A nanobody against a Bacillota bis(5'-nucleosyl)-tetraphosphatase

A tyrosine on a surface loop, with a lysine on one side and a leucine and proline on the other, marks this site on the symmetrical bis(5'-nucleosyl)-tetraphosphatase of Bacillota. All structures and binding effects described here are computed, with none measured.

Target sequence: MNLETLKSQVKQQLPSKRYNHTLGVVATSEQLAKRYNASVESAQIAALLHDIAKYLPNDLLKEKLESAKETDYLNYSPLVWHAPVGAIVAKETYQIKDSDILNAIKYHTTGKAAMTTLEKIVFLADYIEPNRTQPGVEEIRELATKDLDVAVAQTLANTVAYLSSKGKGDIHPDTLAAYEYYRQYL

Starting nanobody: QVQLQESGGGLVQAGGSLRLSCAASGSFKEWAFAGWYRQAPGKEREQVAGINGESLMWYADSVKGRFTISRDNDTVYLQMNSLKPEDTAVYYCAALHGEGGMNDEQTLYWGQGTQVTVSS

Modelled complex:
């Protein structure tokens, strides 16, 4: 499947503002892939599909996780469920067979310890793409031009601090493991 | 205010067919997800079928192959074939707003329901 066909298909599945965010993640992932010597095509595909399950209702997300035997996610906030389900949809509906791409989708919200370059790129691009305006984002955009691991580490630090302050249930253990792994770069 | 209105329910013999419709009105600009749920007496409401965007469809195992969800613009349909007495329930339309914002919380909007009764 070529990239323009995939863009058209994803546009049909997402509300317009989410699709604009998705295009921002695609462009940012392309830039990061060039800078850090990862596959530009893989980064574009993973970015394009990363939120494909974002607007499935929670009961459908739960059923997909149960069917795939990914039930550990169900112990944590529903806000992280779309990423692993998005990987399932990418594989089943969009015929993505490349496990590097599928894992970049799966872990794009939580991160994980010892991410691949592609996984780091999509995780970071989701946080810093041009439409994002959250506090601290400009500092991370600057770090992203210099050192991918430092930018990822700072993103995880900000994410853990935010989730802790909101009291929205337990933080997923992949996010905690990612933070523990990447804080060595701060 | 978003309003969802179901139609097309009724009484049908086992093996028969019905077509449900759900029309959205009000301030909905984009549907992110629309679906059909059902609730039989004394049971919890359950997912029957859903459509995400324009073409990504989901079905409960109990209806797969017999029911088809579809949509155009403001209307979502459920074609129900080979109906069984076990399909008897109130059927509800539900939708997620595609607001275009950064809202991560999900709130389903619900219709009032339409009765489907399948006689043996």
């Amino acid at each position: 499947m070529n990239l323009e066909t995939l863009k058209s298909q994803v546009k049909q599945q997402l509300p317009s503002k989410r699709y604009n965010h998705t295009l921002g993640v695609v462009a940012t992932s392309e830039q990061l892939a060039k800078r850090y010597n990862a596959s530009v095509e893989s980064a574009q595909i993973a970015a394009l599909l990363h939120d494909i399950a974002k607007y499935l209702p929670n009961d459908l997300l739960k059923e997909k996780l149960e069917s795939a035997k990914e039930t550990d996610y169900l112990n944590y906030s529903p806000l992280v469920w779309h990423a692993p389900v998005g990987a399932i949809v990418a594989k089943e509906t969009y015929q993505i067979k490349d496990s590097d791409i599928l894992n970049a989708i799966k872990y794009h919200t939580t991160g994980k310890a010892a991410m691949t370059t592609l996984e780091k790129i999509v995780f970071l691009a989701d946080y810093i793409e041009p439409n994002r305006t959250q506090p601290g984002v400009e500092e991370i955009r600057e770090l992203a031009t210099k050192d991918l691991d430092v930018a990822v580490a700072q993103t995880l630090a900000n994410t853990v601090a935010y989730l802790s302050s909101k009291g929205k249930g337990d933080i997923h253990p992949d996010t905690l493991a990612a933070y523990e792994y990447y804080r060595q770069y701060l | 205010q978003v309003q969802l209105q179901e139609s097309g329910g009724g009484l049908v013999q086992a093996g028969g067919s019905l077509r449900l419709s759900c029309a959205a009105s009000g301030s909905f600009k984009e549907w992110a997800f629309a679906g059909w749920y059902r609730q039989a007496p004394g049971k919890e409401r359950e997912q029957v079928a859903g459509i995400n965007g324009e073409s990504l469809m989901w079905y409960a195992d109990s209806v797969k192959g017999r029911f088809t969800i579809s949509r155009d613009n403001d209307t979502v349909y459920l074609q129900m074939n080979s109906l069984k007495p076990e399909d008897t329930a109130v059927y509800y339309c539900a939708a997620l707003h595609g607001e275009g914002g950064m809202n991560d919380e999900q709130t389903l909007y619900w219709g009032q329901g339409t009765q489907v009764t399948v006689s043996s």

Numbering runs sequentially along each chain, without an antibody scheme. At the start, the nanobody's CDR1 and CDR3 loops meet target Tyr55 and Pro57, while CDR2 reaches toward target Gln12 and Gln13. Every replacement is in the nanobody, and each candidate is compared with its parent, the best design so far.

1. L96I and E99S alter CDR3, where Leu96 rests on target Tyr55 and Pro57 and Glu99 has no steady partner. The modelled interaction gets stronger, and this candidate becomes the parent. Ile96 keeps both contacts and Ser99 makes none, while binder Met102 gains target His21 and binder Asn52 loses a hydrogen bond. A better hydrophobic fit or the removal of a charge could be responsible.

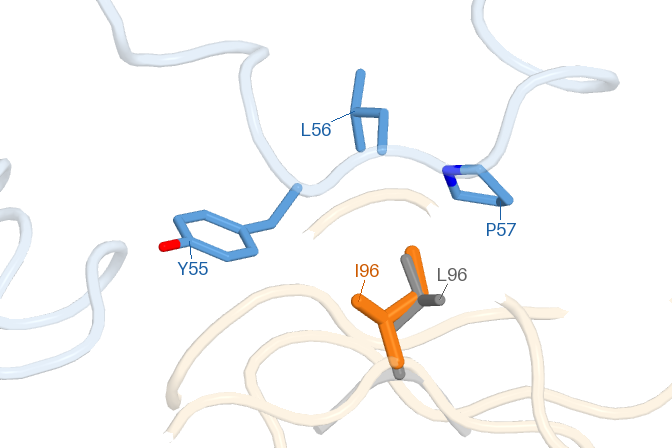
L96I beside target Tyr55, Leu56 and Pro57, with the old side chain gray, the new one orange and the target blue. These views use one predicted model apiece and draw its polar contacts as dashes; only those that persist from model to model count as bonds in the text.

2. F33E replaces a CDR1 ring lying against target Pro57 and Leu60, and E105W a CDR3 glutamate with no lasting contact. The modelled interaction becomes much weaker, with no reliable pose. A carboxylate is probably ill suited to that nonpolar patch, though the tryptophan may contribute.

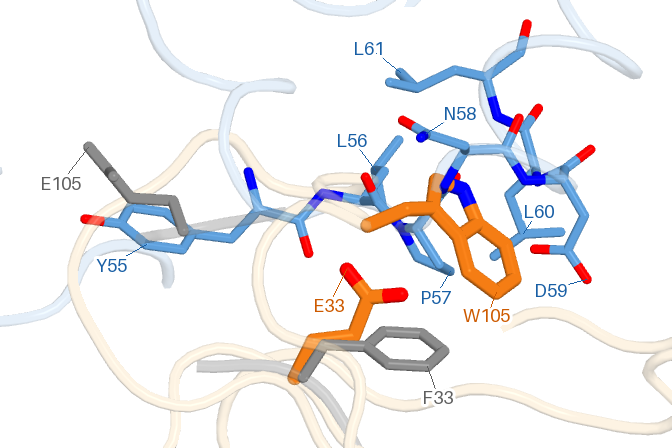
F33E and E105W, overlaid on the parent's pose, near target Tyr55, Pro57 and Leu60.

3. F33L changes the same ring, and E54R a CDR2 residue that touches target Gln12 and shares a backbone hydrogen bond with it. A far weaker modelled interaction results, and the placement is uncertain. Leucine may cover the patch poorly, or the charge reversal may unsettle CDR2.

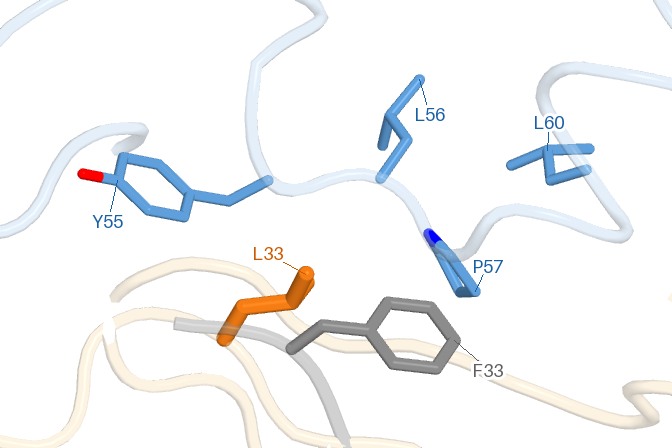
F33L with target Tyr55, Leu56, Pro57 and Leu60.

4. A32L enlarges a CDR1 methyl group nestled against target Pro15 and Tyr55, while E54Q neutralizes the glutamate beside target Gln12. The modelled interaction weakens sharply, leaving no dependable pose. Crowding at position 32 is one possible cause.

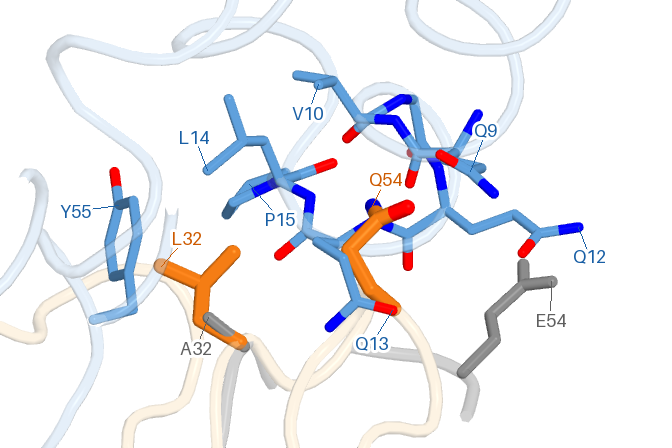
A32L and E54Q, superposed on the parent's pose, near target Gln12, Pro15 and Tyr55.

5. I96L restores leucine over target Tyr55 and Pro57, and Q106Y replaces a CDR3 glutamine that hydrogen-bonds to the backbone of target Lys54. The modelled interaction is much weaker and the docking unresolved. Since the starting design accommodates Leu96, the bulky tyrosine is the likelier cause.

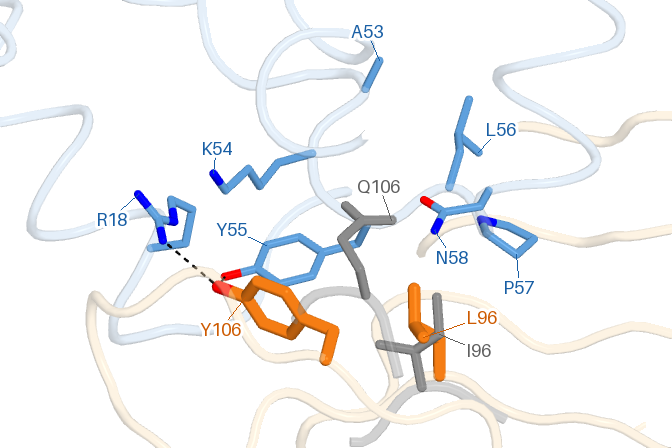
Q106Y and I96L by target Lys54, Tyr55 and Pro57.

6. E30G removes a CDR1 side chain that grazes target Ser16, and F33W expands the ring on target Pro57 and Leu60. The modelled interaction gets weaker. Gly30 brushes target Pro15, Trp33 retains only Pro57, and CDR2 loses hydrogen bonds to target Gln12 and Gln13. The larger ring may shift the whole binding face.

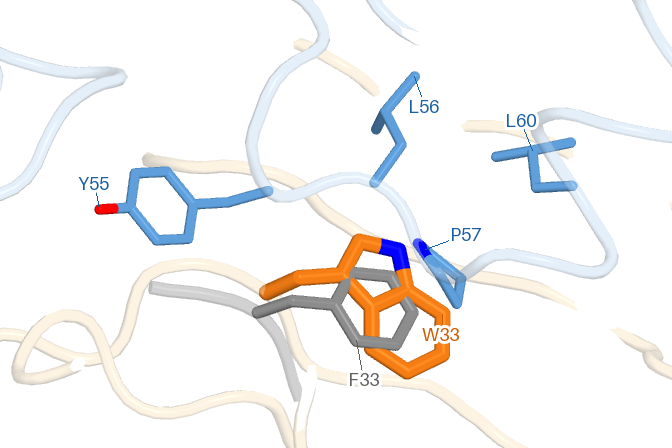
F33W against target Tyr55, Leu56, Pro57 and Leu60.

7. G98Y and E105W put aromatics into CDR3, where Gly98 skims target Pro15 and Glu105 is unengaged. The result is a weaker modelled interaction. Tyr98 meets target Pro15, Lys17 and Tyr55, and Trp105 meets target Lys54 and Tyr55, but binder Met102 leaves target His21. The added packing may come at the cost of the loop's shape.

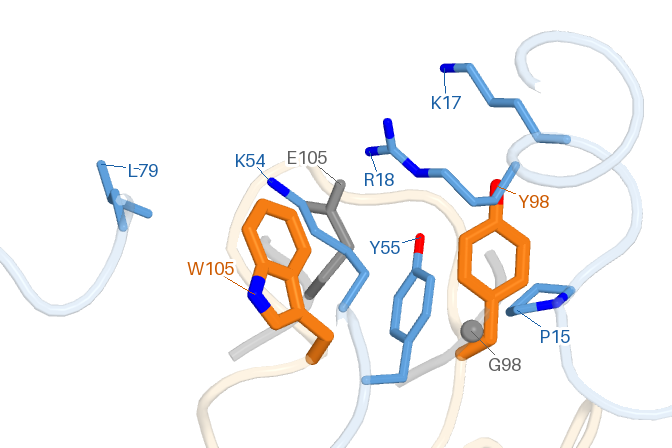
G98Y and E105W among target Pro15, Lys17, Lys54 and Tyr55.

8. F33Y adds a hydroxyl to the ring on target Pro57 and Leu60, and I96S shrinks the side chain on target Tyr55 and Pro57. The modelled interaction weakens greatly, and no trustworthy pose emerges. Both replacements bring polarity to the same nonpolar surface, which probably disfavors burying it.

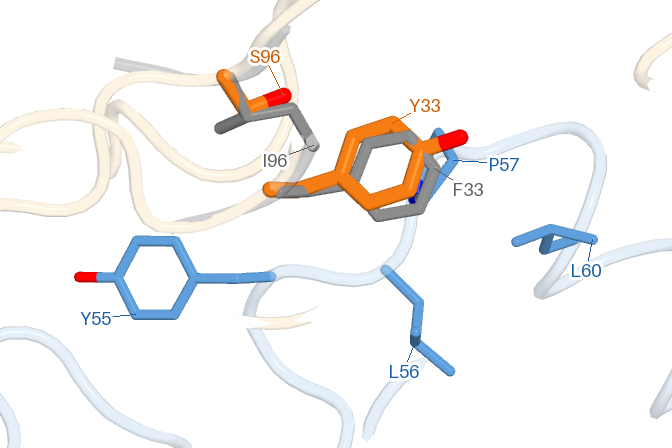
F33Y and I96S, placed on the parent's pose, with target Tyr55, Pro57 and Leu60.

9. S55N and L56E affect CDR2, where Ser55 hydrogen-bonds to target Gln13 and the binder's Leu56 leans on that same residue. Here the modelled interaction is far weaker, without a settled orientation. A longer hydrogen-bonding group and a new charge could each disturb this contact.

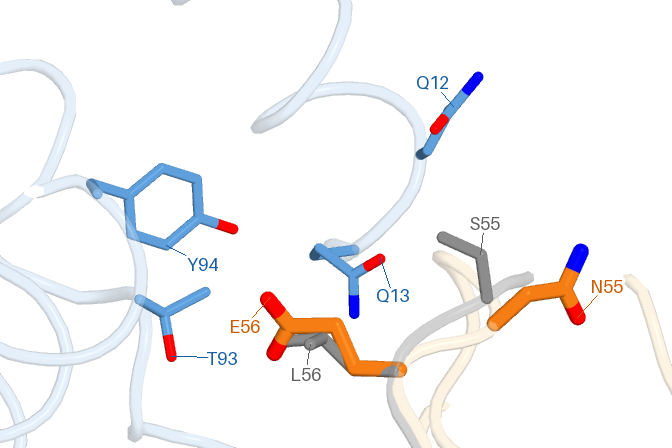
S55N and L56E, overlaid on the parent's pose, near target Gln12, Gln13, Thr93 and Tyr94.

10. F33L again changes the ring over target Pro57 and Leu60, now with E105T at the unengaged glutamate. The modelled interaction gets much weaker, and the pose is unreliable. A second loss with Leu33, under a different partner, suggests that hydrophobicity alone is insufficient there.

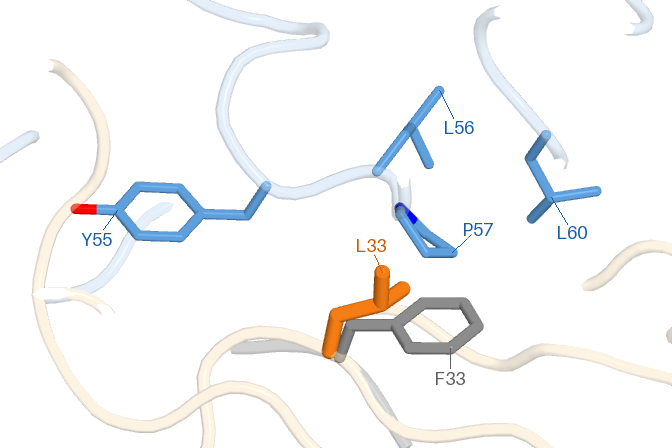
F33L, superposed on the parent's pose, with target Tyr55, Pro57 and Leu60.

11. N52L and G53S modify CDR2. Asn52 touches target Leu56 and bonds through its backbone to target Gln13, while Gly53 lightly meets target Gln12 and Gln13. The modelled interaction is essentially unchanged, and the parent stays. Leu52 lies on target Tyr55 and Leu56, and Ser53 on Gln13, but the hydrogen bonds of binder Glu54 and Ser55 disappear. New packing seems to balance the lost polar contacts.

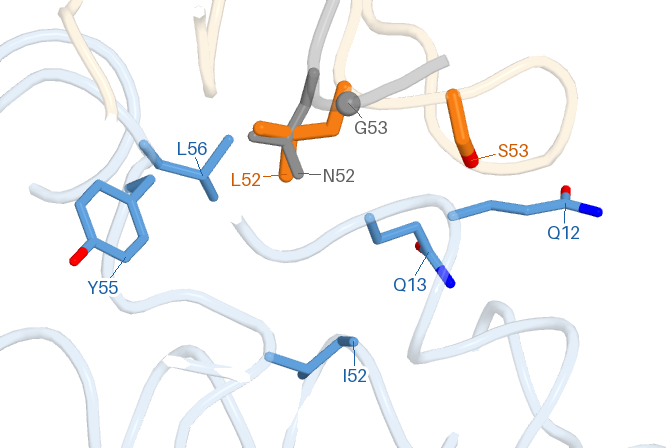
N52L and G53S near target Gln12, Gln13, Tyr55 and Leu56.

12. G53E adds an acid where glycine grazes target Gln12 and Gln13, and E105L makes the free glutamate hydrophobic. A large weakening of the modelled interaction follows, with no credible pose. Position 53 may have room for serine but not glutamate, although the leucine's role is unresolved.

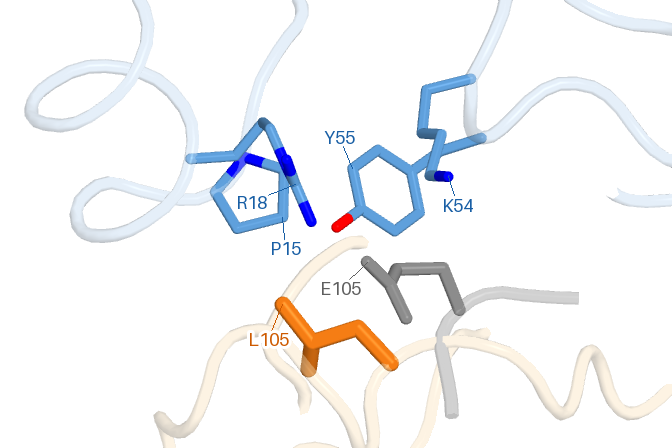
E105L near target Pro15, Arg18, Lys54 and Tyr55.

13. E54Y replaces the glutamate at target Gln12, and I96L the isoleucine on target Tyr55 and Pro57. The modelled interaction becomes far weaker and the placement doubtful. Leucine is tolerated in the starting design, so suspicion falls mainly on Tyr54.

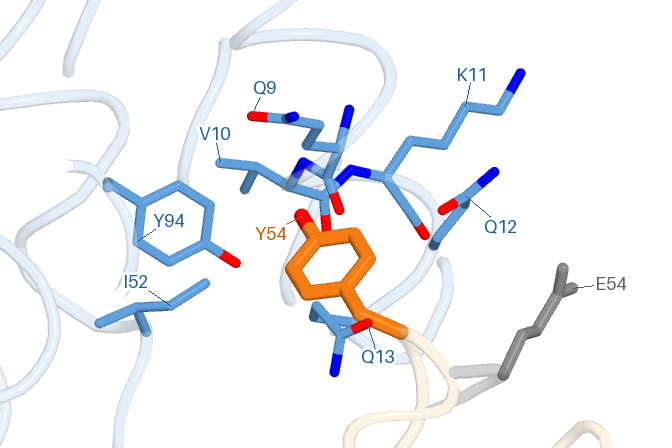
E54Y, laid over the parent's pose, beside target Gln12, Gln13 and Tyr94.

14. E54R reverses the charge next to target Gln12, and G98F adds a ring where glycine skims target Pro15. The modelled interaction is much weaker. Phe98 packs against target Pro15 and Tyr55, but Arg54 only brushes target Gln12 and Gln13, and the backbone bonds from binder positions 52 and 54 are gone. Either replacement might displace CDR2.

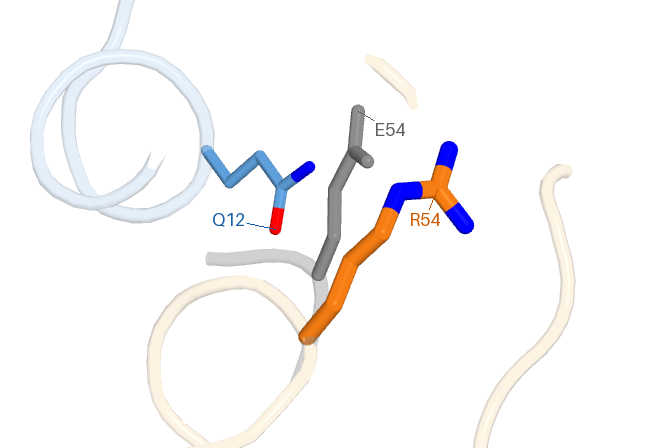
E54R next to target Gln12.

15. E105N changes the unengaged glutamate, and Q106P the glutamine bonded to the backbone of target Lys54. The modelled interaction strengthens, making this the new parent. Asn105 reaches target Leu79, and Pro106 sits against target Lys54 and Tyr55. Proline may stiffen CDR3 while offering a compact nonpolar surface, but the pair's effects cannot be separated.

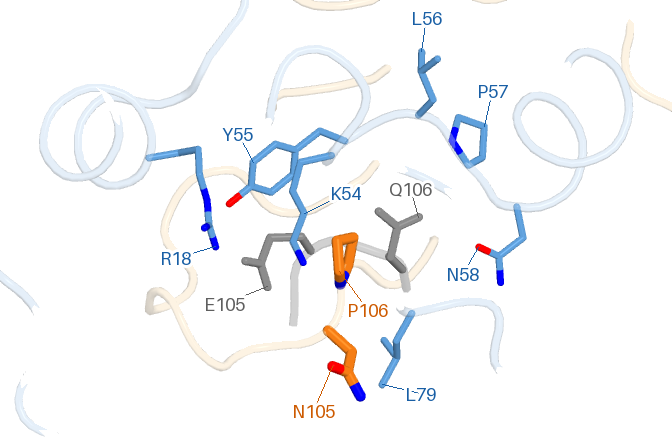
E105N and Q106P with target Lys54, Tyr55 and Leu79.

16. A32L and G98E enlarge two small residues, the alanine on target Pro15 and Tyr55 and the glycine at the edge of Pro15. The modelled interaction weakens markedly. Leu32 keeps both contacts and Glu98 meets Pro15, yet binder Glu54 loses target Gln12 and binder Ser55 loses its bond to target Gln13. The extra bulk may lever CDR2 away.

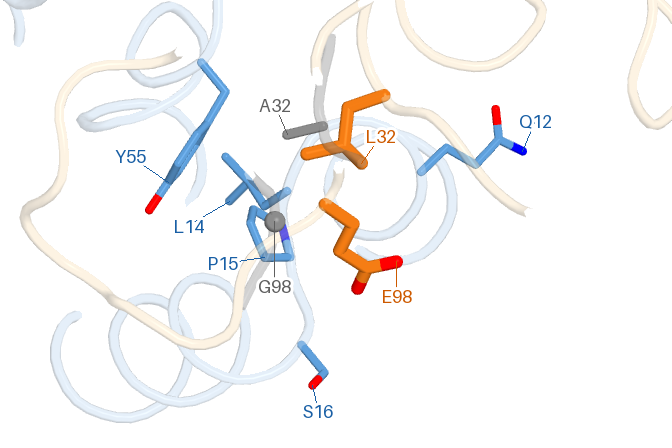
A32L and G98E near target Gln12, Pro15 and Tyr55.

17. A32L, at target Pro15 and Tyr55, is paired with G100D, at a CDR3 glycine that brushes target Lys17. The modelled interaction gets weaker. Asp100 finds no steady partner, Leu32 adds target Leu14, and binder Asp104 forms a salt bridge with target Lys54. However, binder Pro106 leaves that lysine and binder Glu54 again loses target Gln12, which supports crowding by Leu32 as an explanation.

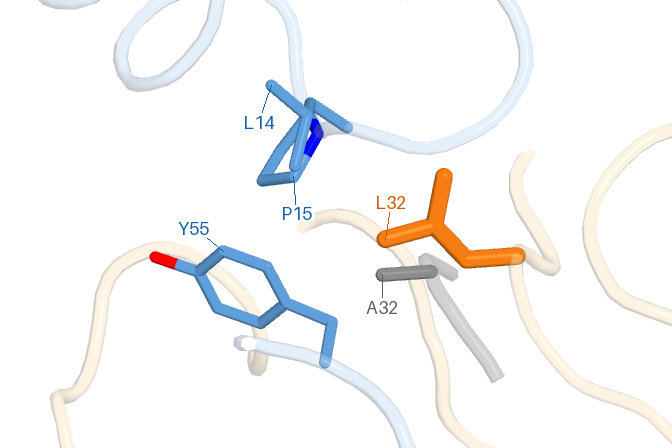
A32L against target Leu14, Pro15 and Tyr55.

Candidate 15 is the best overall, carrying L96I, E99S, E105N and Q106P. Its modelled interaction is stronger than the starting design's, and its predicted interface is moderately confident.

Final nanobody: QVQLQESGGGLVQAGGSLRLSCAASGSFKEWAFAGWYRQAPGKEREQVAGINGESLMWYADSVKGRFTISRDNDTVYLQMNSLKPEDTAVYYCAAIHGSGGMNDNPTLYWGQGTQVTVSS

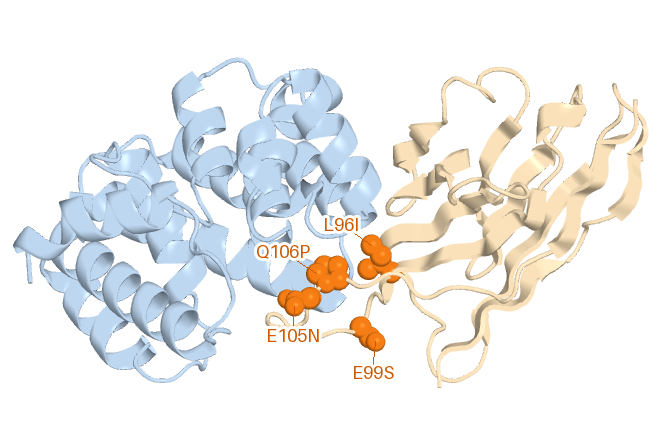
The final complex, with the target pale blue, the nanobody pale orange and the replaced side chains as orange spheres.

The predictions favor compact, mostly nonpolar cover for the target's Tyr55, Pro57 and Leu60. On the binder, this means a small alanine at 32, phenylalanine at 33, isoleucine at 96 and proline at 106 beside asparagine at 105. Binder Glu54 and Ser55 hold target Gln12 and Gln13 through hydrogen bonds. Binder Tyr37, Trp58 and Met102, never varied, extend the interface to target Asp59, Leu60 and Arg18, respectively.

Because all replacements come in pairs, single-position preferences remain inferences. The predictions disfavor exchanging binder Phe33 or Glu54, adding bulk at 32 or 98, and placing polar groups on the patch around target Pro57. Above all, they favor keeping CDR2 seated against the two glutamines, since extra packing elsewhere does not appear to make up for dislodging it.